# Mutating a nanobody against an invertase inhibitor

The starting design is a 124-residue nanobody that sits on a mostly helical face of an invertase inhibitor from Caryophyllales. All structures and binding outcomes here are computed, not measured.

Target sequence: MYIISFFVMFSFFLHSSSNATNIIPDTCKEISKDDPDVTYGFCLRALGSNPRNSESKTTLTTIDQLGSISFKLGISKAIATKSRIENLLKDPHTDPRNTRVLKLFLEQYLDALMDLEGGIKALRVKDYLEANNRATSATISALTCKDDRKAKKRIPGLYKENDDFFQLNSISISITNMLFERDHGKMTF

Starting nanobody: QVQLQQSGGGLVQAGGSLRLSCAASGRTSRIKAMGWFRQAPGKEREFVGGIRWSGGSTTYADSVRGRFTISRDDAKATVYLQMNSLKPEDTAVYYCATSANPFYLNYQEQYNIWGQGTQVTVSS

Here is the predicted structure of the unmutated complex.
Amino acid sequence: MYIISFFVMFSFFLHSSSNATNIIPDTCKEISKDDPDVTYGFCLRALGSNPRNSESKTTLTTIDQLGSISFKLGISKAIATKSRIENLLKDPHTDPRNTRVLKLFLEQYLDALMDLEGGIKALRVKDYLEANNRATSATISALTCKDDRKAKKRIPGLYKENDDFFQLNSISISITNMLFERDHGKMTF
Amino acid sequence: QVQLQQSGGGLVQAGGSLRLSCAASGRTSRIKAMGWFRQAPGKEREFVGGIRWSGGSTTYADSVRGRFTISRDDAKATVYLQMNSLKPEDTAVYYCATSANPFYLNYQEQYNIWGQGTQVTVSS
């Protein structure tokens, strides 16, 4: 509850803002409509589970903030996945047939981290096309990691994390497109 | 990896038709879009048209709209460019490509895998 002296202002402001809903469900509907590789359920869990969103219950989450959140989620996933790869490479019990795939994953996740960090910098200066390009490059890194059926059977958790990373980057692609279109209108295709 | 194999093309008289093919092989899951580009001698490569993989929606450059049609065969992971009412200015090397981005089909920087190119020559 805000300062009592602004109760009428808050009622009027909240009444004006009552047409502004929690944007996460509607954003996730639009994302999953535009990109079937992102499920609505995954999007809701990813964007709705952010502790910052939970702590900000009294303020509206903006599409700009969701863009930033989506890149930070991708970075966090990439850091965690990179750490798991490094631990597997150091573990003497790791199947040696996995070494080549693990090194490929490590290389790709390092590149993706650089791309996503660059994407956050682009968001800060409202360069939404550059942020979109950076998320696309991180998506390509995840796609490069997919292609070994035998390794997938031996280390299925790593491939699950890579699928989640792919969906997170696809969310970032969609949100940066929404930001670009808000500021520049829809591009003709 | 994904590899693109192009076929079709050749020499045709103005007003004629050609059909180009672009077959994807390897890891074709999660292709988000495919596009066609062309490059005439001495010119920059330009967008011709593209297709979103899911839903199959298409878009075209203004210079080919109404004359060119993109279609796909999901079972073969193949896209086609049907070119009708061909003009001498359509003479170019045609490239297909795949994209990891479903939004900016005309933005060639979004395309990560490219076909080898197919020559189309339209004579008067």

Numbering is sequential along each chain, with no antibody scheme. CDR3 lies across the helices, with F103 against target I173, S174 and N177, and Y104 against target L129, F180 and M187. In CDR1, R27, R30 and K32 form salt bridges with target D147, D163 and D35, respectively. CDR2 touches target P36 and F189. Each trial mutates the best design so far, called the incumbent.

## Trial 1: N112→T

N112, late in CDR3, rests against target I140. With N112→T, the nanobody is predicted to bind far less strongly, so the incumbent stays. The variant has no reliable pose to inspect, though threonine's branching close to the backbone may disturb the loop.

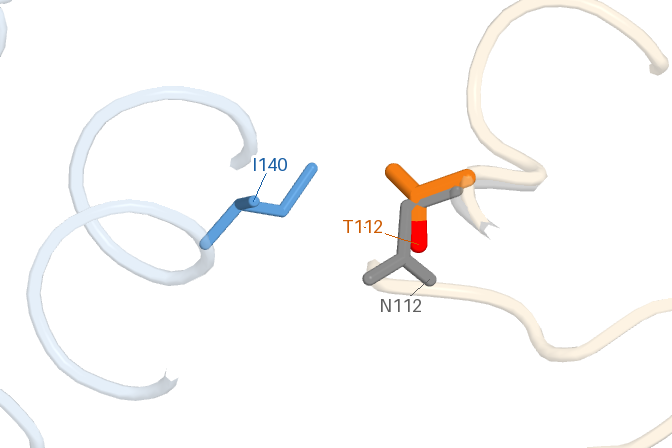
N112→T beside target I140, with the old side chain gray, the new one orange and target residues blue. Here and below, any dashes link polar atoms that lie close in one sampled model; a bond that most other predictions lack is treated as absent in the text.

## Trial 2: R30→Y

R30 in CDR1 touches target D37, L143 and F166 and pairs with D163, but sits near the target's positive K146. The predicted affinity for R30→Y goes up, and the mutation is kept.

Y30 lies against target L143, K146 and F166, while binder K32 gains a salt bridge to target D37. Relief of charge repulsion may outweigh the lost pairing with D163.

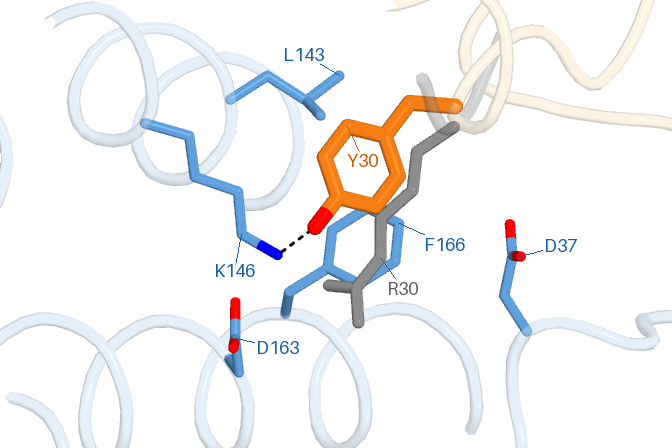
R30→Y among target D37, L143, K146, D163 and F166.

## Trial 3: K32→Y/S54→I/Y104→F

K32 in CDR1 forms salt bridges with target D35 and D37, and S54 in CDR2 touches target P36. Y104 in CDR3 covers a largely hydrophobic patch and hydrogen-bonds to target N177.

Per the model, the combination probably impairs recognition severely, and it is dropped. No dependable pose emerges. Removing lysine's charge beside the aspartates is a plausible cost, but no mutation is isolated.

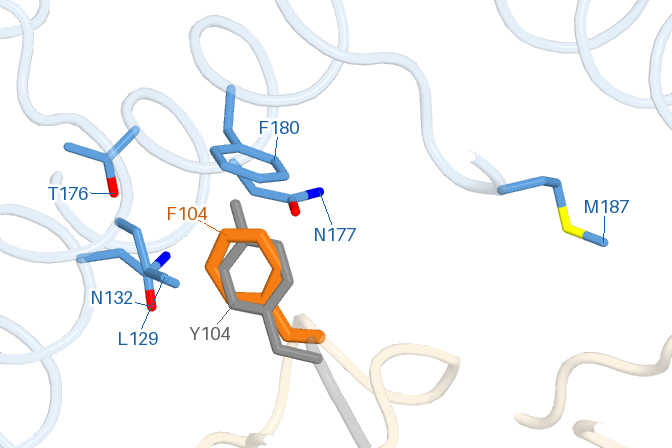
Y104→F with target L129, N132, N177, F180 and M187.

## Trial 4: F103→H/L105→W/Q110→N

In CDR3, F103 contacts target I173, S174 and N177, L105 grazes target F189, and Q110 hydrogen-bonds to target N132 and N133. Relative to the incumbent, these mutations make a poorer predicted binder and are discarded.

H103 hydrogen-bonds to target S174 and N177, and W105 reaches target L129, N177 and F180. However, the shorter N110 loses its hydrogen bonds, and binder Y104 loses its bond to target N177. The tryptophan may be competing with Y104 for the same surface.

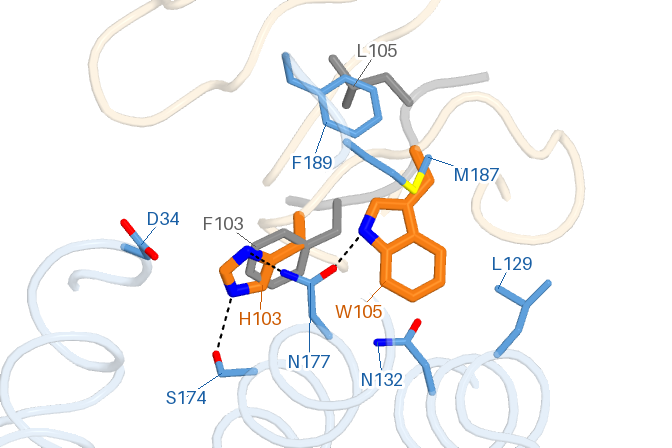
F103→H/L105→W with target D34, L129, S174, N177 and F189.

## Trial 5: Y104→L

Y104 lies against target L129, N132, F180 and M187 and hydrogen-bonds to N177. Modelled binding improves after Y104→L, and this variant becomes the incumbent.

L104 retains only target F180, while binder A100 now meets target I140 and binder Y107 meets target F180. The smaller side chain may let CDR3 settle differently, and the tyrosine's hydrogen bond appears dispensable.

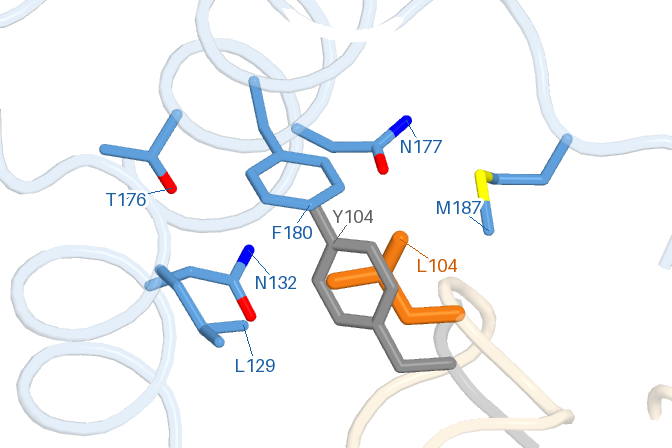
Y104→L with target L129, N132, N177, F180 and M187.

## Trial 6: R52→N/T59→I/F103→H

In CDR2, R52 brushes target D34, while T59 touches target F189 and hydrogen-bonds to the backbone of target T188. F103 contacts target D34, I173, S174 and N177. The set is a predicted loss for binding and is not kept.

N52 still only brushes D34, I59 loses the backbone bond, and H103 trades contact with I173 for hydrogen bonds to S174 and N177. Those bonds may not repay the cost of burying a polar ring, though any of the mutations could be responsible.

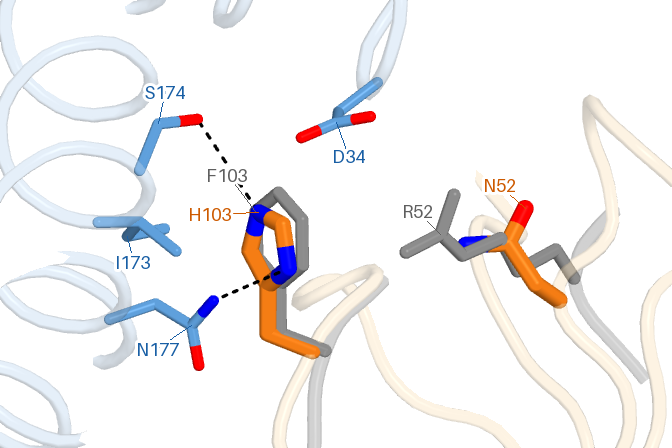
R52→N/F103→H with target D34, I173, S174 and N177.

## Trial 7: Y30→R/P102→L/F103→Y

Y30 touches target L143 and D147 and hydrogen-bonds to the target backbone at L143 and T144. In CDR3, P102 scarcely reaches target D35 and I173, and F103 sits against target D34, I173, S174 and N177. With these mutations, the nanobody is expected to bind more strongly, and all three carry forward.

Y103 keeps the ring's contacts and adds hydrogen bonds to target D34 and S174. L102 leans on target D34 and D35, and the restored R30 touches target L143. The gain may come from the closer CDR3 fit, but this trial cannot divide the credit.

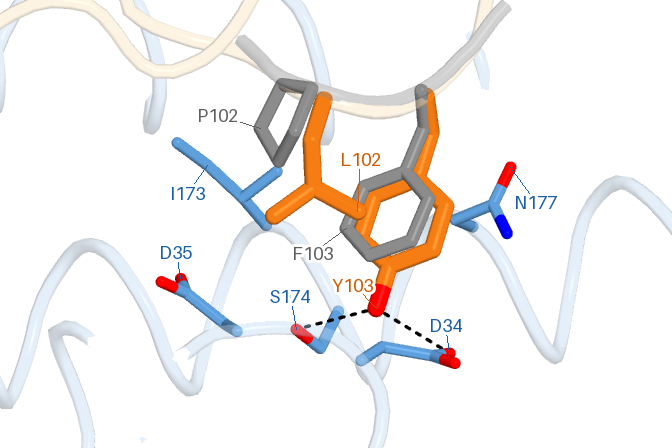
P102→L/F103→Y with target D34, D35, I173, S174 and N177.

## Trial 8: Y103→K/L105→R

Y103 hydrogen-bonds to target D34 and S174, and L105 rests on target F189. Predicted affinity goes sharply down, leaving the incumbent in place. The variant finds no convincing pose. Flexible, charged side chains probably substitute poorly for the ring and the leucine, though their effects are not separated.

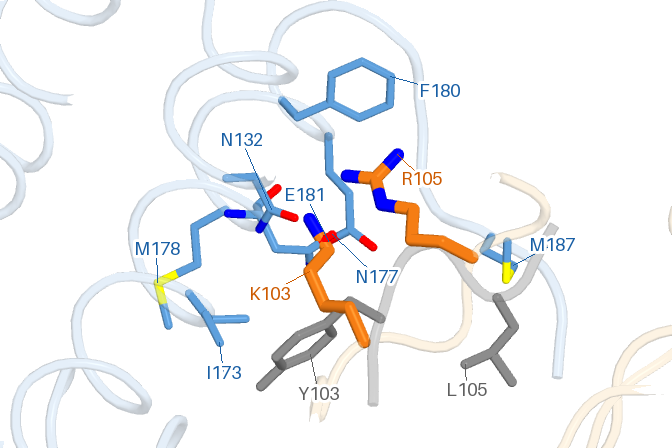
Y103→K/L105→R near target N132, I173, N177, F180 and E181.

## Trial 9: A100→L

A100 in CDR3 sits against target T139. Per the model, A100→L probably impairs recognition, so alanine stays.

L100 contacts target I140 instead. Hydrogen bonds from binder Y103 to target D34 and from binder Q110 to target N132 disappear, suggesting that the extra bulk shifts the loop.

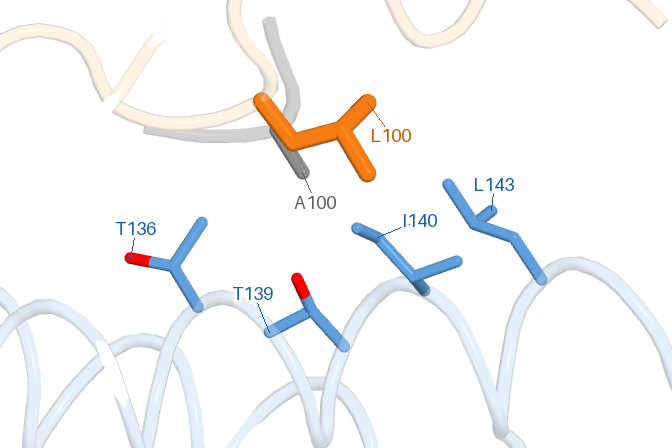
A100→L with target T136, T139, I140 and L143.

## Trial 10: R52→I

R52 in CDR2 lies against target F189. Relative to the incumbent, R52→I makes a far poorer predicted binder and is discarded. Without a trustworthy pose the cause is uncertain. Isoleucine lacks arginine's reach and charge, which may matter near target D34.

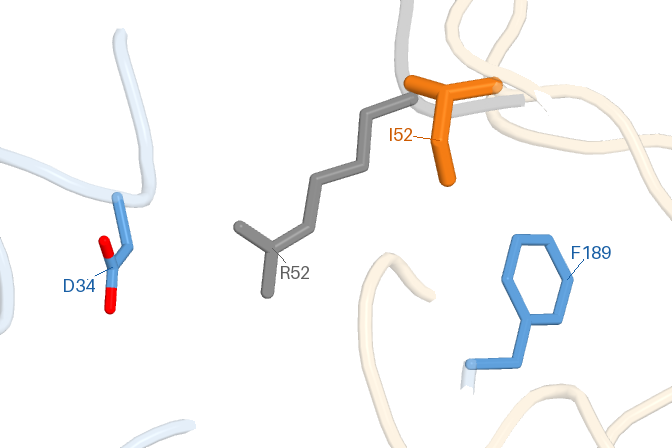
R52→I with target D34 and F189.

## Trial 11: Y103→F

Y103 contacts target I173 and N177 and hydrogen-bonds to target D34 and S174. Computed binding deteriorates after Y103→F, and tyrosine is retained.

F103 touches the same residues without the hydrogen bonds. Because only the hydroxyl is removed, this suggests that it contributes to the gain in trial 7.

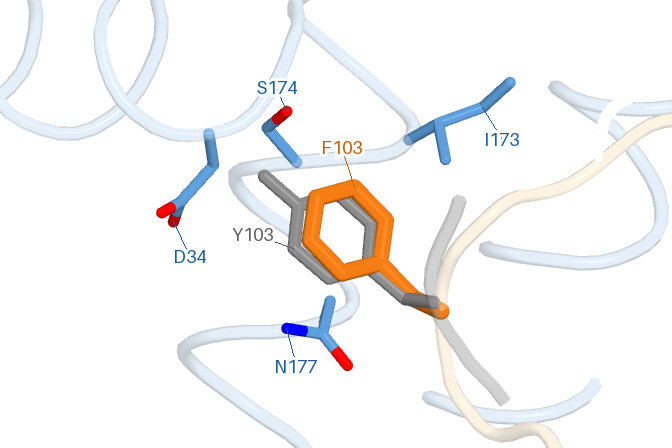
Y103→F with target D34, I173, S174 and N177.

## Trial 12: L104→D

L104 touches target N132 and F180. L104→D is a large predicted loss for binding and is dropped. No reliable pose results, possibly because a carboxylate is costly to bury against the target's hydrophobic L129, F180 and M187.

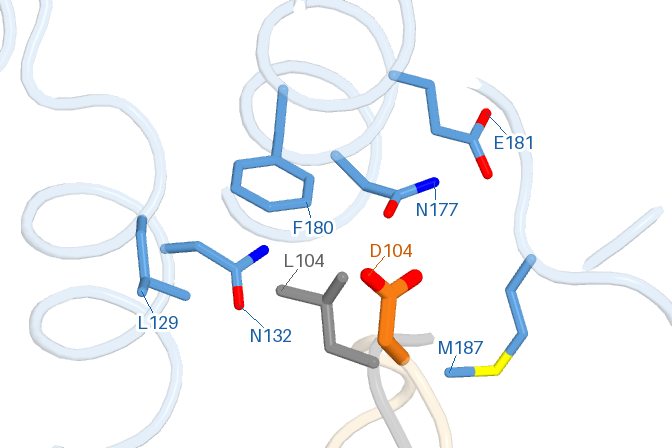
L104→D near target L129, N132, F180, E181 and M187.

## Trial 13: S54→I/Y107→N

S54 in CDR2 meets target P36, and Y107 in CDR3 meets target L129. With both mutations, the nanobody is predicted to bind far less strongly, so the incumbent stands.

The variant cannot be placed with confidence. Isoleucine may crowd target P36, or the lost ring may matter. S54→I also appears in trial 3, but neither trial isolates it.

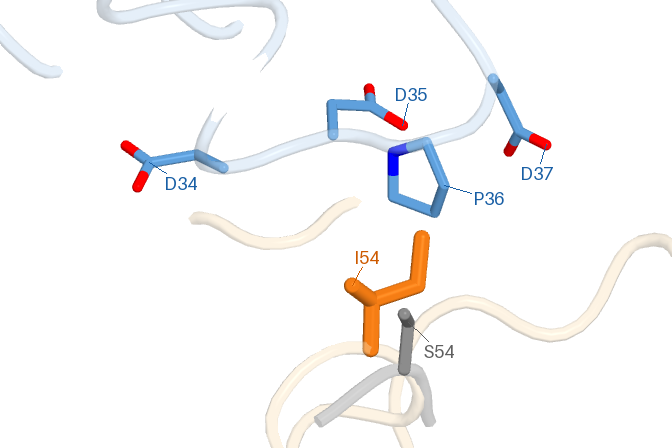
S54→I beside target D34, D35, P36 and D37.

## Trial 14: Y103→L

Y103 spans target D34, I173, S174 and N177 with its ring and hydroxyl. Predicted affinity for Y103→L falls steeply, and the mutation is rejected. There is no dependable pose, but leucine fares worse than phenylalanine, which suggests that the flat ring matters as well as the hydroxyl.

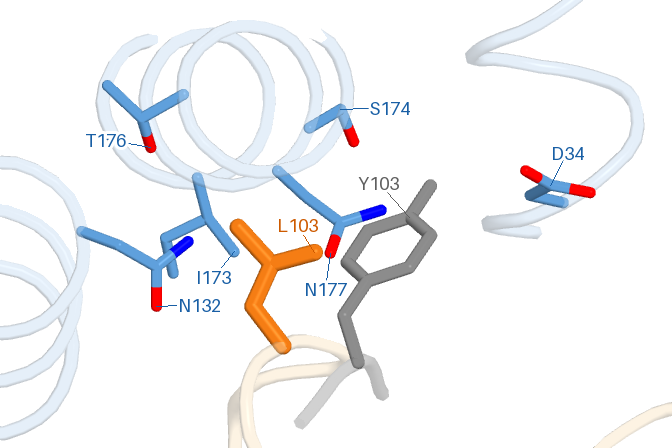
Y103→L with target D34, I173, S174 and N177.

## Trial 15: L104→F/Y107→N

L104 contacts target N132 and F180, and Y107 rests on target L129. Per the model, the pair probably enhances recognition, and both mutations join the incumbent.

F104 spreads over target L129, N132, N177, F180 and M187, while N107 hydrogen-bonds to target N133. The mutations may cooperate, with the new ring taking over L129. Each also occurs in an earlier losing combination, so a failed set does not rule out its members.

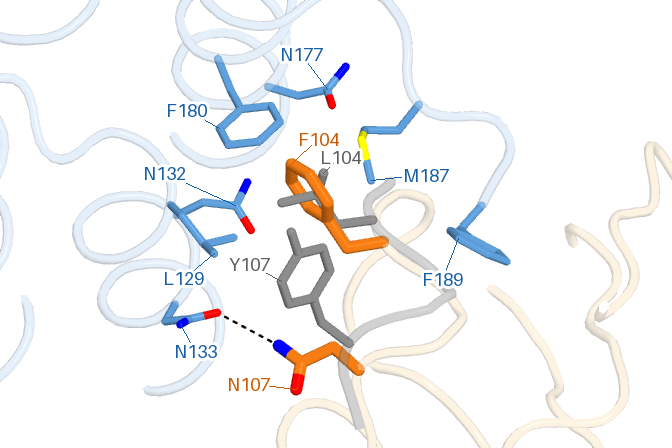
L104→F/Y107→N with target L129, N132, N133, N177, F180 and M187.

## Trial 16: L105→Y

L105 only grazes target F189. Relative to the incumbent, L105→Y makes a much poorer predicted binder and is not kept. No credible pose emerges, and leucine's slight contact does not explain the size of the loss. A bulky ring may disrupt the shape of CDR3.

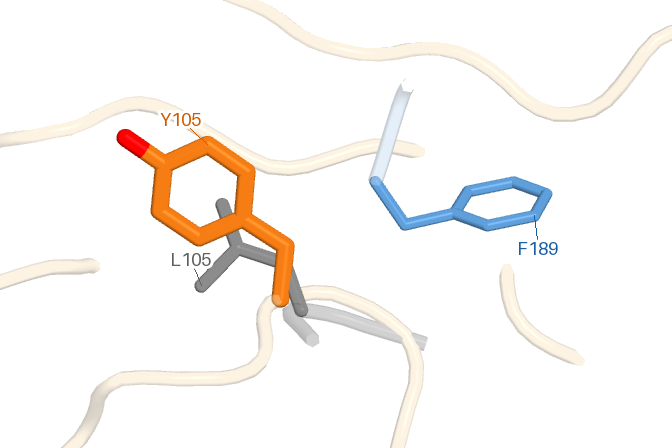
L105→Y beside target F189.

## Trial 17: L105→E

The same leucine, at the edge of target F189, now becomes glutamate. Modelled binding deteriorates greatly, and the incumbent stays. The pose is again uncertain. Since both a ring and a charge fare badly, leucine may help support the loop itself.

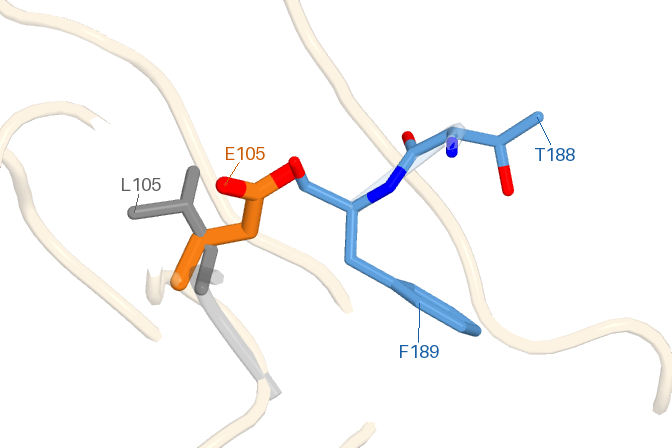
L105→E beside target T188 and F189.

## The final design

The best design comes from trial 15 and differs from the start by P102→L/F103→Y/Y104→F/Y107→N. It is predicted to bind far better than the starting nanobody, with a confidently modelled interface.

Final nanobody: QVQLQQSGGGLVQAGGSLRLSCAASGRTSRIKAMGWFRQAPGKEREFVGGIRWSGGSTTYADSVRGRFTISRDDAKATVYLQMNSLKPEDTAVYYCATSANLYFLNNQEQYNIWGQGTQVTVSS

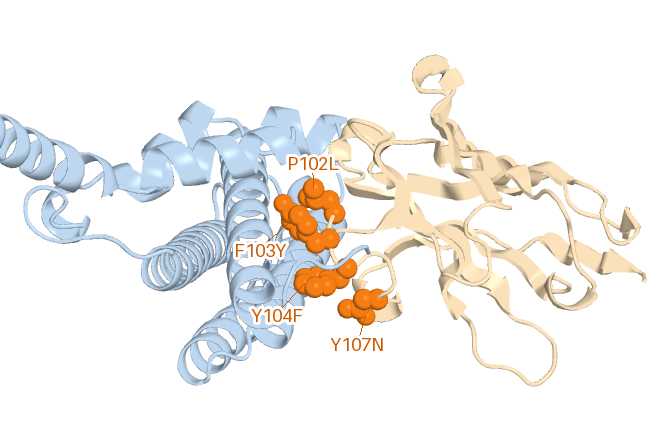
The final complex, with the target pale blue, the binder pale orange and side chains that differ from the start as orange spheres.

## What this target wants from a binder

The predictions favor an interface centered on CDR3. Position 103 prefers tyrosine, with its ring on target I173 and N177 and its hydroxyl bonding to target D34 and S174. Position 104 suits a hydrophobic side chain against target F180, and the best combination tried is F104 with N107. Position 100 does better with alanine than leucine, and L102 adds contact, though it is not tested alone.

Around this core, binder R27, R30, K32 and R52 pair with target aspartates. Positive charge is not favored everywhere, since tyrosine beats arginine at position 30, near target K146, when changed alone.

The predictions argue against removing the ring at 103, placing an acid at 104 or 105, or putting tyrosine at 105. They also favor keeping R52, L105 and N112, where modest contacts conceal large predicted penalties for the single substitutions tried.